The target is a winged helix-turn-helix domain-containing protein, and the sequence shown may be one domain of it: MPRNRKTQTDIILELLEQGLKVNPQMALNRCGCFRLAAVIYDLRHKRGYDIKMNKVKSYTGNLYAEYELMPTA
The binder is a nanobody of 124 residues, numbered here simply from one end of the chain to the other, and it starts as: QVQLVESGGGLVQAGDSLRVSCAGSGFNFRIANLGWFRQAPGKEREFVASIDSDGSTDYADSVRGRFTISRDNAESMMYLQMNSLKPEDTAVYYCAATFIRLPGLWRVEEARYWGQGTQVTVSS

Computed backbone of the complex, before any changes:
């Protein structure tokens, strides 16, 4: 495997660091990630990031998760 | 992508003051924790100062009382004001950023992003 390949976790973290709110569609489109909640779990619990989850209603009325990186203080 | 760019280094005499700057781009500057490290020739990179997103600061003992870290979130800038410079302050100064809370003084491996450095030389 190439030594410099970014993981899905790295790509999602970079989006969060830019100040973007990340949802499942964005995770799929940007890095093929089908399991955004698992990535967020790793960021929170293995790497110590403070990530807020909001539930958002789509145009069809379905709820989906949206994640945002929070200030550490 | 994420960039940290230092500027303001130079050659000064012992006892002089100098301000170095770090411009941040490609990330949400307001939520970042920011720091300065330095590396003298033949030595390991060492922590100098940090400023968290809430404005809290920490300093290495060797610079406490002489150096002041600050940030300007509106301009995406971090600064290090260095007063009463000594020849032992001669080093390349690096801007660093992270997005997690670090207990105590930062270790090199805990910084997530680095600038390319600016040279500060203090002659006797």
């Amino acid at each position: 495997m190439p030594r410099n390949r970014k993981t899905q976790t790295d790509i999602i973290l970079e989006l969060l660091e830019q100040g973007l709110k990340v949802n499942p569609q964005m995770a799929l489109n940007r890095c093929g990630c089908f399991r955004l909640a698992a990535v967020i779990y790793d960021l929170r619990h293995k790497r110590g990031y403070d990530i807020k989850m909001n539930k958002v209603k789509s145009y069809t009325g379905n709820l989906y998760a949206e994640y945002e990186l929070m200030p550490t203080a | 992508q994420v960039q940290l760019v230092e500027s303001g280094g130079g050659l000064v005499q012992a006892g002089d003051s100098l301000r170095v700057s770090c411009a941040g781009s490609g990330f949400n500057f307001r939520i970042a924790n920011l720091g300065w490290f330095r590396q003298a020739p033949g030595k390991e990179r060492e922590f100098v100062a940090s400023i968290d997103s809430d404005g809290s600061t920490d300093y290495a003992d060797s610079v406490r009382g002489r150096f002041t870290i600050s940030r300007d979130n509106a301009e995406s800038m971090m600064y290090l004001q260095m007063n009463s410079l000594k020849p032992e302050d001669t080093a390349v100064y690096y801007c660093a950023a992270t997005f997690i809370r670090l207990p105590g003084l930062w270790r090199v491996e805990e910084a997530r992003y680095w600038g390319q450095g600016t040279q500060v030389t203090v002659s006797s």

Where do the two meet? On the target, the site combines helix residues L13, E14, L16, E17, Q18 and R47, strand residue L69, and loop residues G19, G48, Y49, D50, M70, P71, T72 and A73. On the starting nanobody, the work falls to two loops. In CDR1, the backbone of N28 hydrogen bonds with the backbone of target E17, I31 rests against L69 and P71, and N33 hydrogen bonds to T72. In CDR3, F99 covers E17, Y49 and L69, I100 sits on G48 and Y49, R101 lies against T72, R112 forms a salt bridge with E17, and Y113 hydrogen bonds to E17.

Every structure and every outcome here is computed, not measured, so real binding could turn out differently. Each trial changes the best design so far, and a substitution is carried forward only if the prediction improves.

Trial 1 works in CDR1. Good or bad for binding: N28D?
Result: Bad, and by a wide margin, according to the model. The starting design stays the best so far. N28 holds E17 through its backbone and also touches G19. With D28, the model no longer settles on a way for the partners to fit together, so there are no reliable new contacts to compare. The swap adds a negative charge near E17, but the key bond is a backbone one, and the contacts alone don't explain so large a drop.

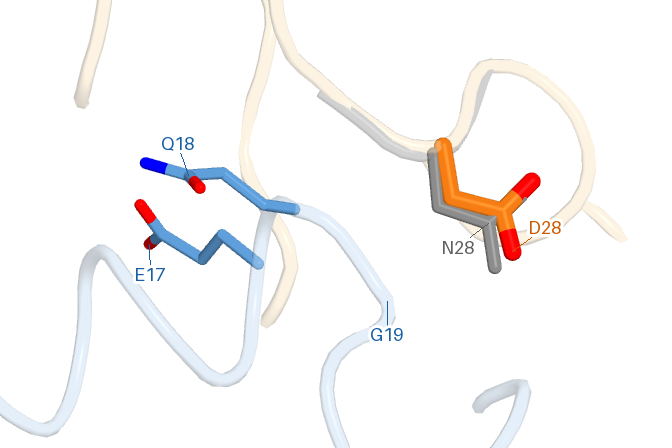
In this close-up of N28D, the old side chain is gray, the new one is orange, and target residues E17, Q18 and G19 are blue. Dashes in these pictures mark polar contacts in a single prediction; the text counts only contacts that most of the models share.

Trial 2 changes three loops at once. Is the N33H, S53Y, F99Y, R101Y variant a poorer binder of the target than the best design so far?
Result: Yes, a much poorer binder by prediction, and none of the four is kept. N33 gives up its place beside T72, F99 its cover over E17, Y49 and L69, and R101 its contact with T72. S53, in CDR2, only grazes P71 and T72 to begin with. No dependable pose replaces the old one. Three new tyrosines add bulk, which may crowd the site, but the trial can't say which substitution does the damage.

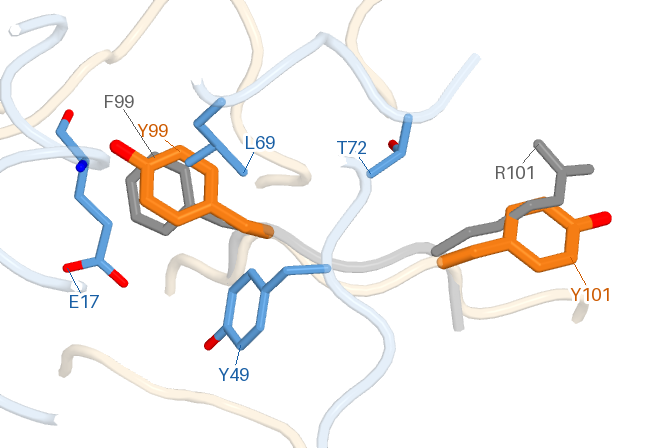
F99Y and R101Y are shown on the earlier design's pose, with target residues E17, Y49, L69 and T72.

Trial 3 isolates one CDR3 position. What's the effect of F99T on binding to the target?
Result: Negative, and strongly so in the model's estimate. F99 stays in the best design so far. Its aromatic ring lies over E17, Y49 and L69, and with threonine the predicted complex loses its definition. A likely reason is size: threonine is smaller and more polar, so it can't cover the same greasy patch.

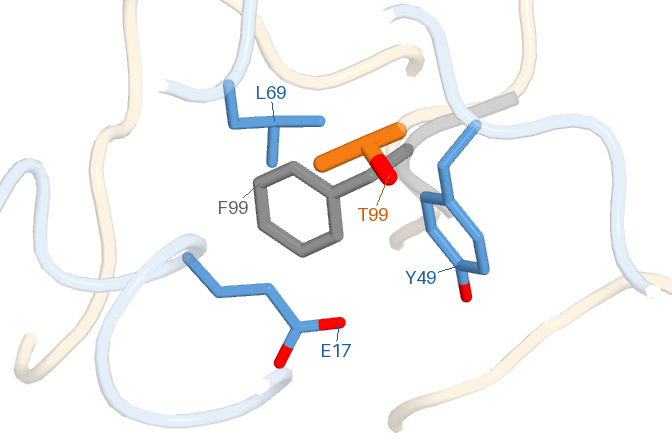
F99T is shown on the earlier design's pose, near target residues E17, Y49 and L69.

Trial 4 changes two neighbors in CDR3. I only have budget for variants that improve binding. Does I100L with R101K qualify?
Result: It qualifies; predicted binding goes up, and both substitutions are carried forward. L100 still rests on G48 and Y49, and K101 still lies against T72, just as I100 and R101 did. Both swaps are conservative, one greasy side chain for another and one positive charge for another. The listed contacts don't show where the gain comes from, and the pair can't be split.

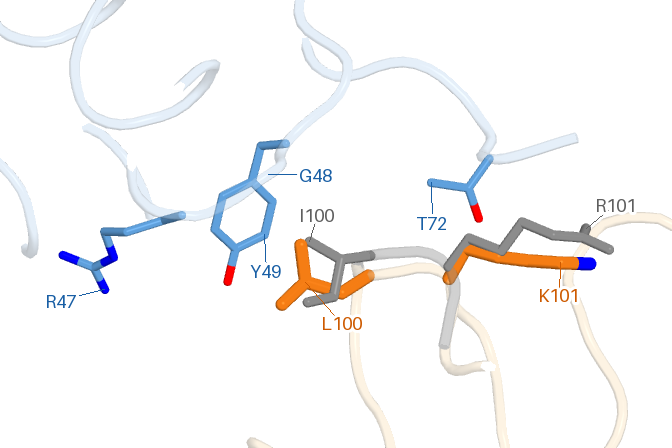
I100L and R101K are shown with target residues R47, G48, Y49 and T72.

Trial 5 brings in larger aromatic rings. Does F27W with L100F render the binder less effective at binding the target?
Result: Yes, far less effective in the prediction, so F27 and L100 remain. F27, in CDR1, has only slight contact with E17 and Q18, while L100 sits firmly on G48 and Y49. After the double swap the model can't place the binder with any assurance. Extra bulk may be the trouble, though at which of the two positions is unknown.

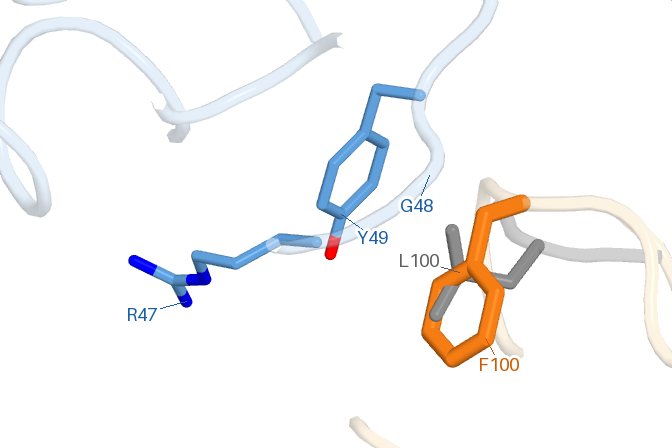
L100F is shown beside target residues R47, G48 and Y49.

Trial 6 returns to the new lysine. How does K101Y change affinity for the target?
Result: Probably lowers it, by a large amount. K101 stays. The lysine lies against T72, and tyrosine in its place leaves no trustworthy arrangement. This substitution stands alone, so the predicted loss belongs to it. Tyrosine trades a flexible, positively charged chain for a bulky neutral ring, and either difference could matter here.

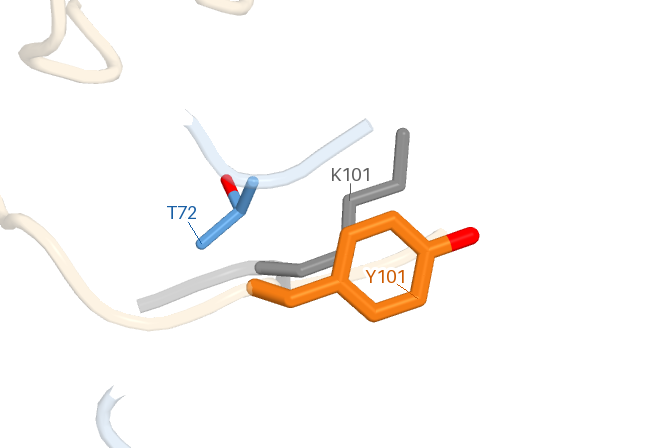
K101Y is shown on the earlier design's pose, with target residue T72.

Trial 7 tests the edge of CDR1. Good or bad for binding: F27S?
Result: Neither good nor bad; the predicted ranking hardly moves, and F27 is retained. F27 makes only light contact with E17 and Q18. S27 instead forms a backbone-to-backbone hydrogen bond with Q18. Nearby, the backbone of Q1 bonds to Q18, V2 reaches E17, and the side chain of N28 bonds to the backbone of L16, but N28 loses its backbone bond with E17. The gains and the loss may roughly cancel.

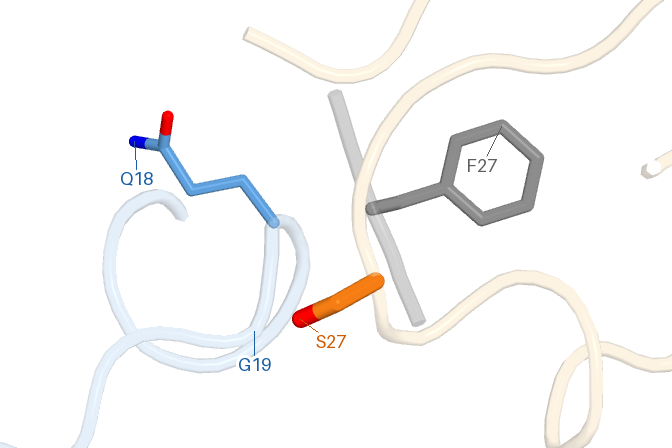
F27S is shown near target residues Q18 and G19, with the old binder laid onto the new pose.

Trial 8 spans CDR1 and CDR3. Is the G26K, L100Y, K101A, R112D variant a poorer binder of the target than the best design so far?
Result: Yes, much poorer as modelled, and all four are dropped. G26 only brushes Q18, but L100 covers G48 and Y49, K101 lies on T72, and R112 touches L13 and E17 and forms a salt bridge with E17. No believable pose survives. R112D puts a negative charge where a positive one met negatively charged E17, a probable contributor, though the other three changes share the blame.

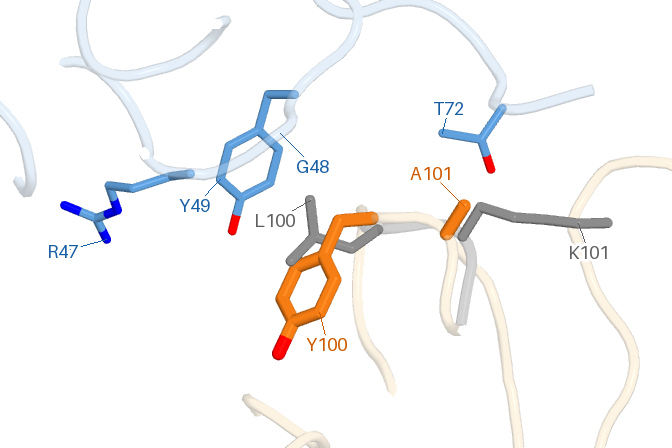
L100Y and K101A are shown on the earlier design's pose, with target residues R47, G48, Y49 and T72.

Trial 9 pairs a CDR1 change with a CDR3 change. What's the effect of I31E with K101S on binding to the target?
Result: Negative, with a large predicted loss, so I31 and K101 stay. I31 rests on L69 and P71, and K101 on T72. The variant has no clear docking position in the model. Glutamate places a charge where a greasy side chain met greasy neighbors, which plausibly hurts, but K101S also removes a long, charged chain, and the two effects can't be separated.

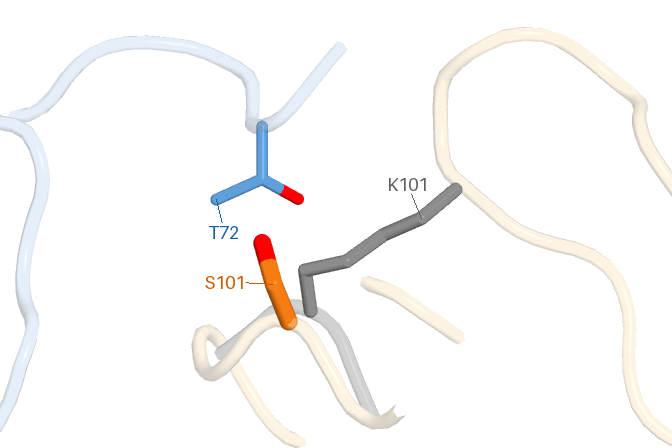
K101S is shown on the earlier design's pose, with target residue T72.

Trial 10 touches CDR2 and CDR3. I only have budget for variants that improve binding. Does S53N with F99L qualify?
Result: It doesn't; predicted binding goes down sharply, and neither is kept. S53 has only passing contact with P71 and T72, while F99 covers E17, Y49 and L69. The model finds no convincing placement for the pair. Leucine is greasy but lacks an aromatic ring, so the loss of that ring is one possible reason. S53N may also contribute.

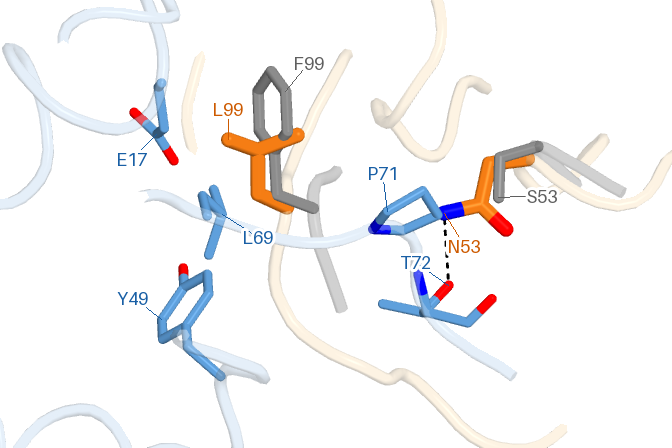
F99L and S53N are shown with target residues E17, Y49, L69, P71 and T72.

Trial 11 makes a single change in CDR1. Does N33T render the binder less effective at binding the target?
Result: No, far more effective by prediction, and T33 joins the best design so far. N33 makes one hydrogen bond to T72. T33 keeps a hydrogen bond to T72, adds one from its backbone, and presses against the same residue. The benefits spread: the backbone of I31 now bonds with T72, and D52 in CDR2 touches A73. Threonine carries both a hydroxyl and a methyl group, so it can plausibly bond and pack at once.

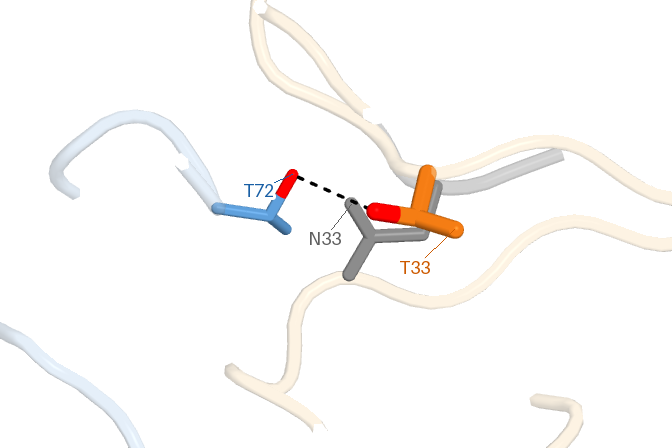
N33T is shown with target residue T72.

Trial 12 places three histidines and a tyrosine in CDR3. How does F99Y, K101H, R112H, Y113H change affinity for the target?
Result: Probably lowers it, and heavily. All four original residues remain. In the best design so far, K101 has a salt bridge with D50, a side-chain hydrogen bond to the backbone of P71, and contact with T72. R112 pairs with E17, Y113 hydrogen bonds to E17, and F99 covers E17, Y49 and L69. The variant gives no secure pose. Histidine is often uncharged near neutral pH, so weakened charge pairing is a reasonable suspect, but no single substitution can be singled out.

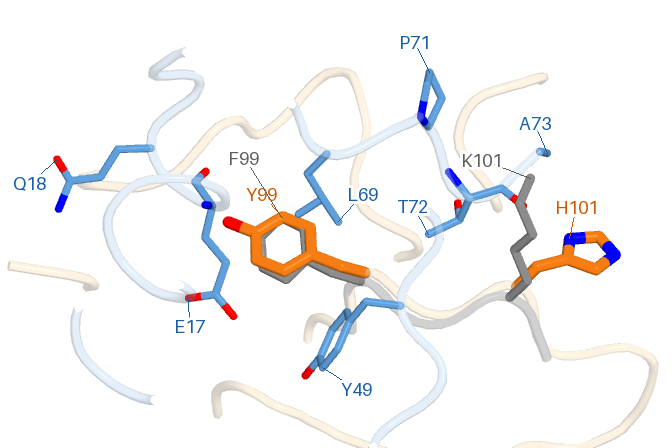
K101H and F99Y are shown on the earlier design's pose, among target residues E17, Q18, Y49, L69, P71, T72 and A73.

Trial 13 goes back to one CDR3 position. Good or bad for binding: L100N?
Result: Bad, a plain predicted loss, though not among the largest. L100 stays. N100 still rests on G48 and Y49, and its side chain even gains a hydrogen bond to the backbone of R47. Elsewhere, though, T33 loses its backbone bond to T72, and K101 loses both its salt bridge with D50 and its bond to the backbone of P71. The new bond seems not to repay those losses.

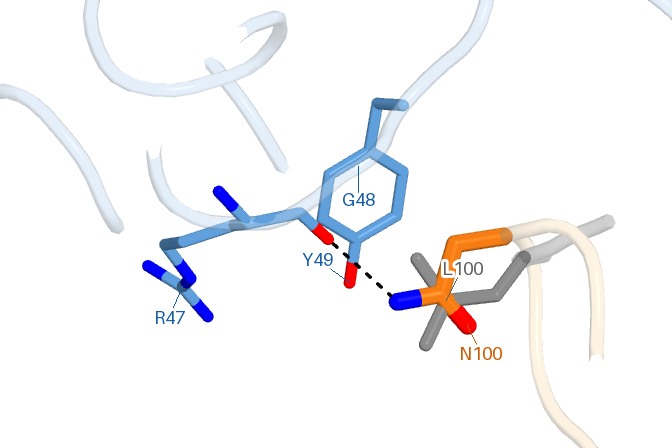
L100N is shown with target residues R47, G48 and Y49.

Trial 14 spreads across all three CDRs. Is the N28H, T33E, S53Q, F99R variant a poorer binder of the target than the best design so far?
Result: Yes, a far poorer one in the model's view, and nothing is carried forward. N28 bonds to E17 through its backbone, T33 bonds to and packs against T72, and F99 covers E17, Y49 and L69. S53 now hydrogen bonds to T72 and to the backbone of T72 and A73. The variant yields no firm interface. F99R swaps a greasy ring for a charged chain, a likely source of harm, but one of four.

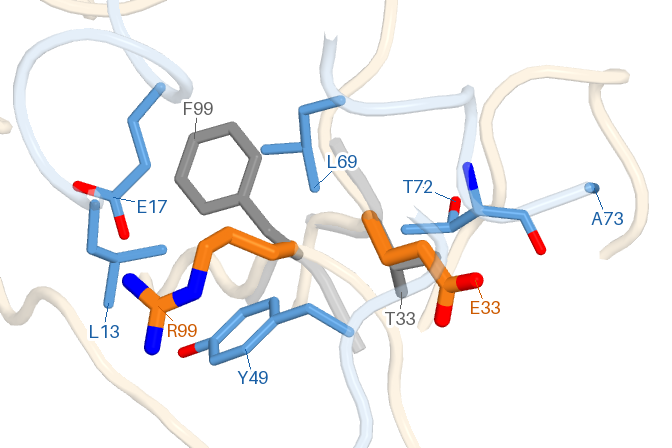
F99R and T33E are shown on the earlier design's pose, with target residues L13, E17, Y49, L69, T72 and A73.

Trial 15 combines changes near the target with changes away from it. What's the effect of N28D, D54G, W106F, E109D on binding to the target?
Result: Positive, a plain predicted gain, and all four are carried forward. D28 keeps the backbone bond with E17 and touches Q18 as well as G19. G54, in CDR2, has less contact with A73 than D54 did. Positions 106 and 109, in CDR3, have no lasting contact with the target before or after. One backbone bond from I31 to T72 disappears. The contacts don't account for the gain, and no one substitution earns the credit. N28D did badly alone in the starting design, so its effect may depend on the rest of the binder.

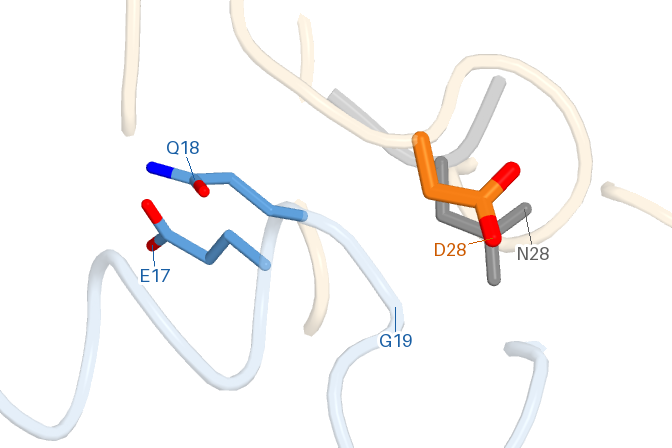
N28D is shown with target residues E17, Q18 and G19.

Trial 16 alters two residues that meet the T72 region. I only have budget for variants that improve binding. Does T33D with K101N qualify?
Result: It doesn't; predicted binding falls steeply, and T33 and K101 stay. T33 bonds to and packs on T72, while K101 pairs with D50 and bonds to the backbone of P71. The model offers no stable alternative. K101N removes the positive charge that faces D50, and T33D adds a negative one to the binder, so a poorer charge match is a fair inference for the pair.

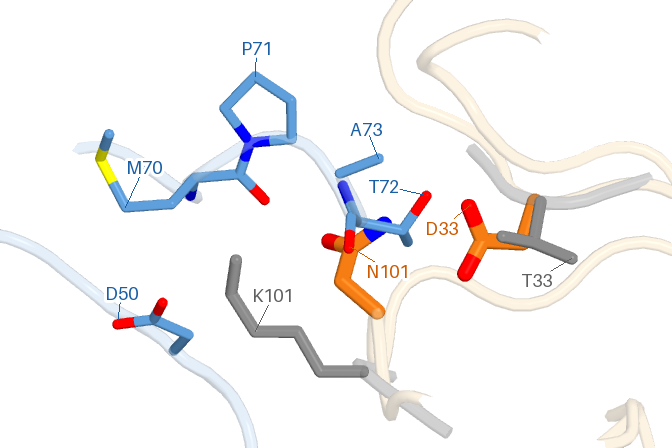
K101N and T33D are shown on the earlier design's pose, with target residues D50, M70, P71, T72 and A73.

Trial 17 trims one greasy side chain and replaces another. Does I31V with L100N render the binder less effective at binding the target?
Result: Yes, far less effective, the model suggests, and both originals are kept. I31 rests on L69 and P71 and shares a backbone bond with T72; L100 covers G48 and Y49. The pair leaves the pose unresolved. L100N is already unfavorable alone in an earlier background, and valine is slightly smaller than isoleucine, but how much I31V adds is unclear.

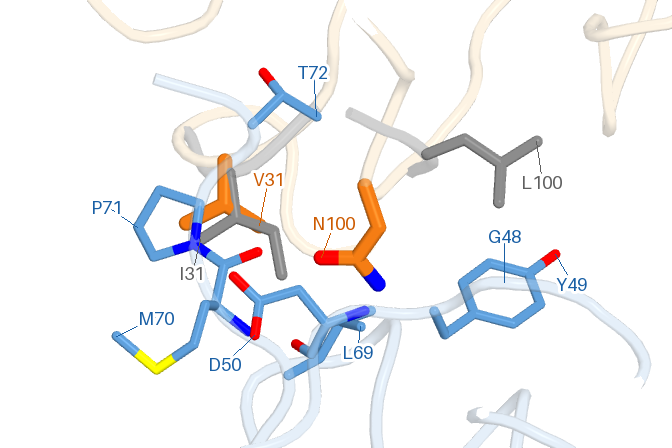
I31V and L100N are shown on the earlier design's pose, with target residues G48, Y49, D50, L69, M70, P71 and T72.

Trial 18 tries a larger residue and a rigid one. How does A32I with L100P change affinity for the target?
Result: Probably lowers it, again by a wide margin, so A32 and L100 remain. A32, in CDR1, has only faint contact with T72, while L100 sits on G48 and Y49. No well-defined complex emerges. Proline restricts the backbone, which may disturb the CDR3 loop, but the added bulk of A32I could matter too.

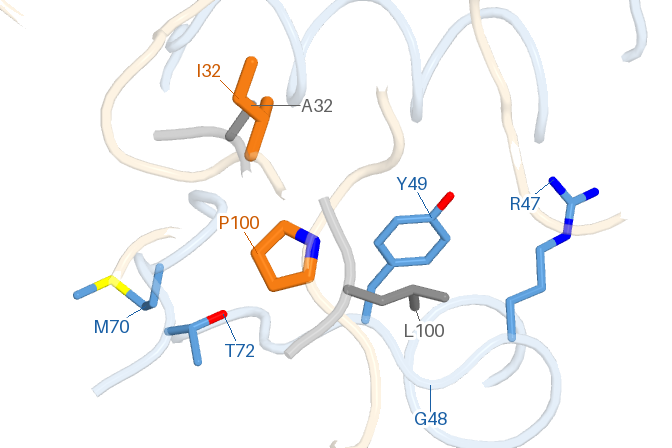
L100P and A32I are shown with target residues R47, G48, Y49, M70 and T72.

Trial 19 isolates the CDR2 serine. Good or bad for binding: S53V?
Result: Bad, with a large predicted loss, and S53 stays. S53 hydrogen bonds to T72 through both its backbone and its side chain, and its side chain also bonds to the backbone of T72 and A73. V53 makes none of these bonds and instead packs on P71 and A73. T33 also stops packing on T72, although I31 gains contact with E17. Valine has no hydroxyl, so it can't replace the serine's side-chain bonds, and greasy contact appears not to make up for them.

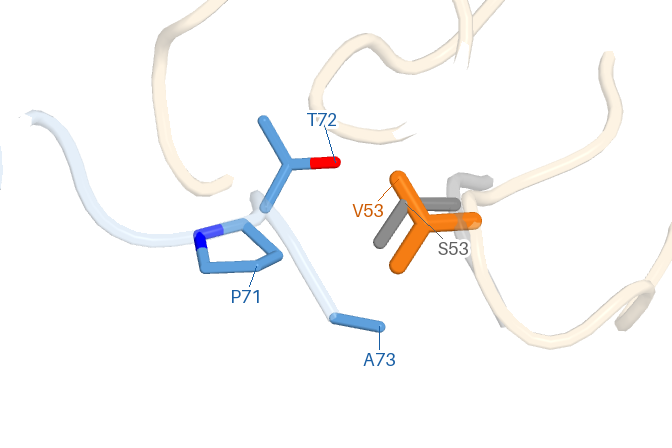
S53V is shown with target residues P71, T72 and A73.

The best design overall is the one from trial 15, predicted to bind far better than the start. It carries N28D, N33T, D54G, I100L, R101K, W106F and E109D: QVQLVESGGGLVQAGDSLRVSCAGSGFDFRIATLGWFRQAPGKEREFVASIDSGGSTDYADSVRGRFTISRDNAESMMYLQMNSLKPEDTAVYYCAATFLKLPGLFRVDEARYWGQGTQVTVSS

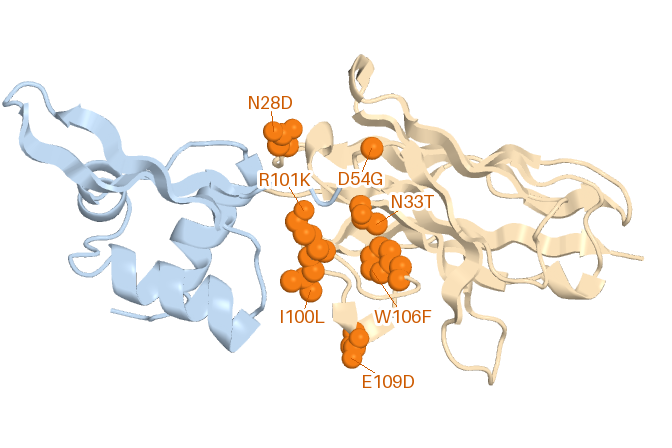
The whole final complex is shown with the target in pale blue, the binder in pale orange, and the side chains that differ from the start as orange spheres.

So what does this target want from a binder? The predictions favor a polar grip on the T72 loop. Threonine at binder position 33 clearly beats asparagine there, and serine at 53 clearly beats valine. Larger or acidic replacements at these positions appear only in failing groups, so their separate effects stay open.

They also favor greasy cover. Phenylalanine at 99 suits E17, Y49 and L69: threonine fails alone, while tyrosine, leucine and arginine fail only in company. Leucine at 100 suits G48 and Y49; asparagine is worse alone, and aromatic rings or proline fare badly in combinations. Isoleucine at 31 is best left in place, though its replacements are never tested singly.

Charge should match. Lysine at 101 can pair with D50, and tyrosine there is costly by itself. Arginine at 112 pairs with E17, and Y113 hydrogen bonds to it; changes to either fail, but only within groups.

Some positions are less certain. Position 27 tolerates serine with little predicted change. Aspartate at 28 fails alone in the starting design yet sits in the best one, so it is worth judging again whenever its surroundings change. Above all, the predictions favor small, conservative steps at the contact loops, and caution about replacing several contact residues at once.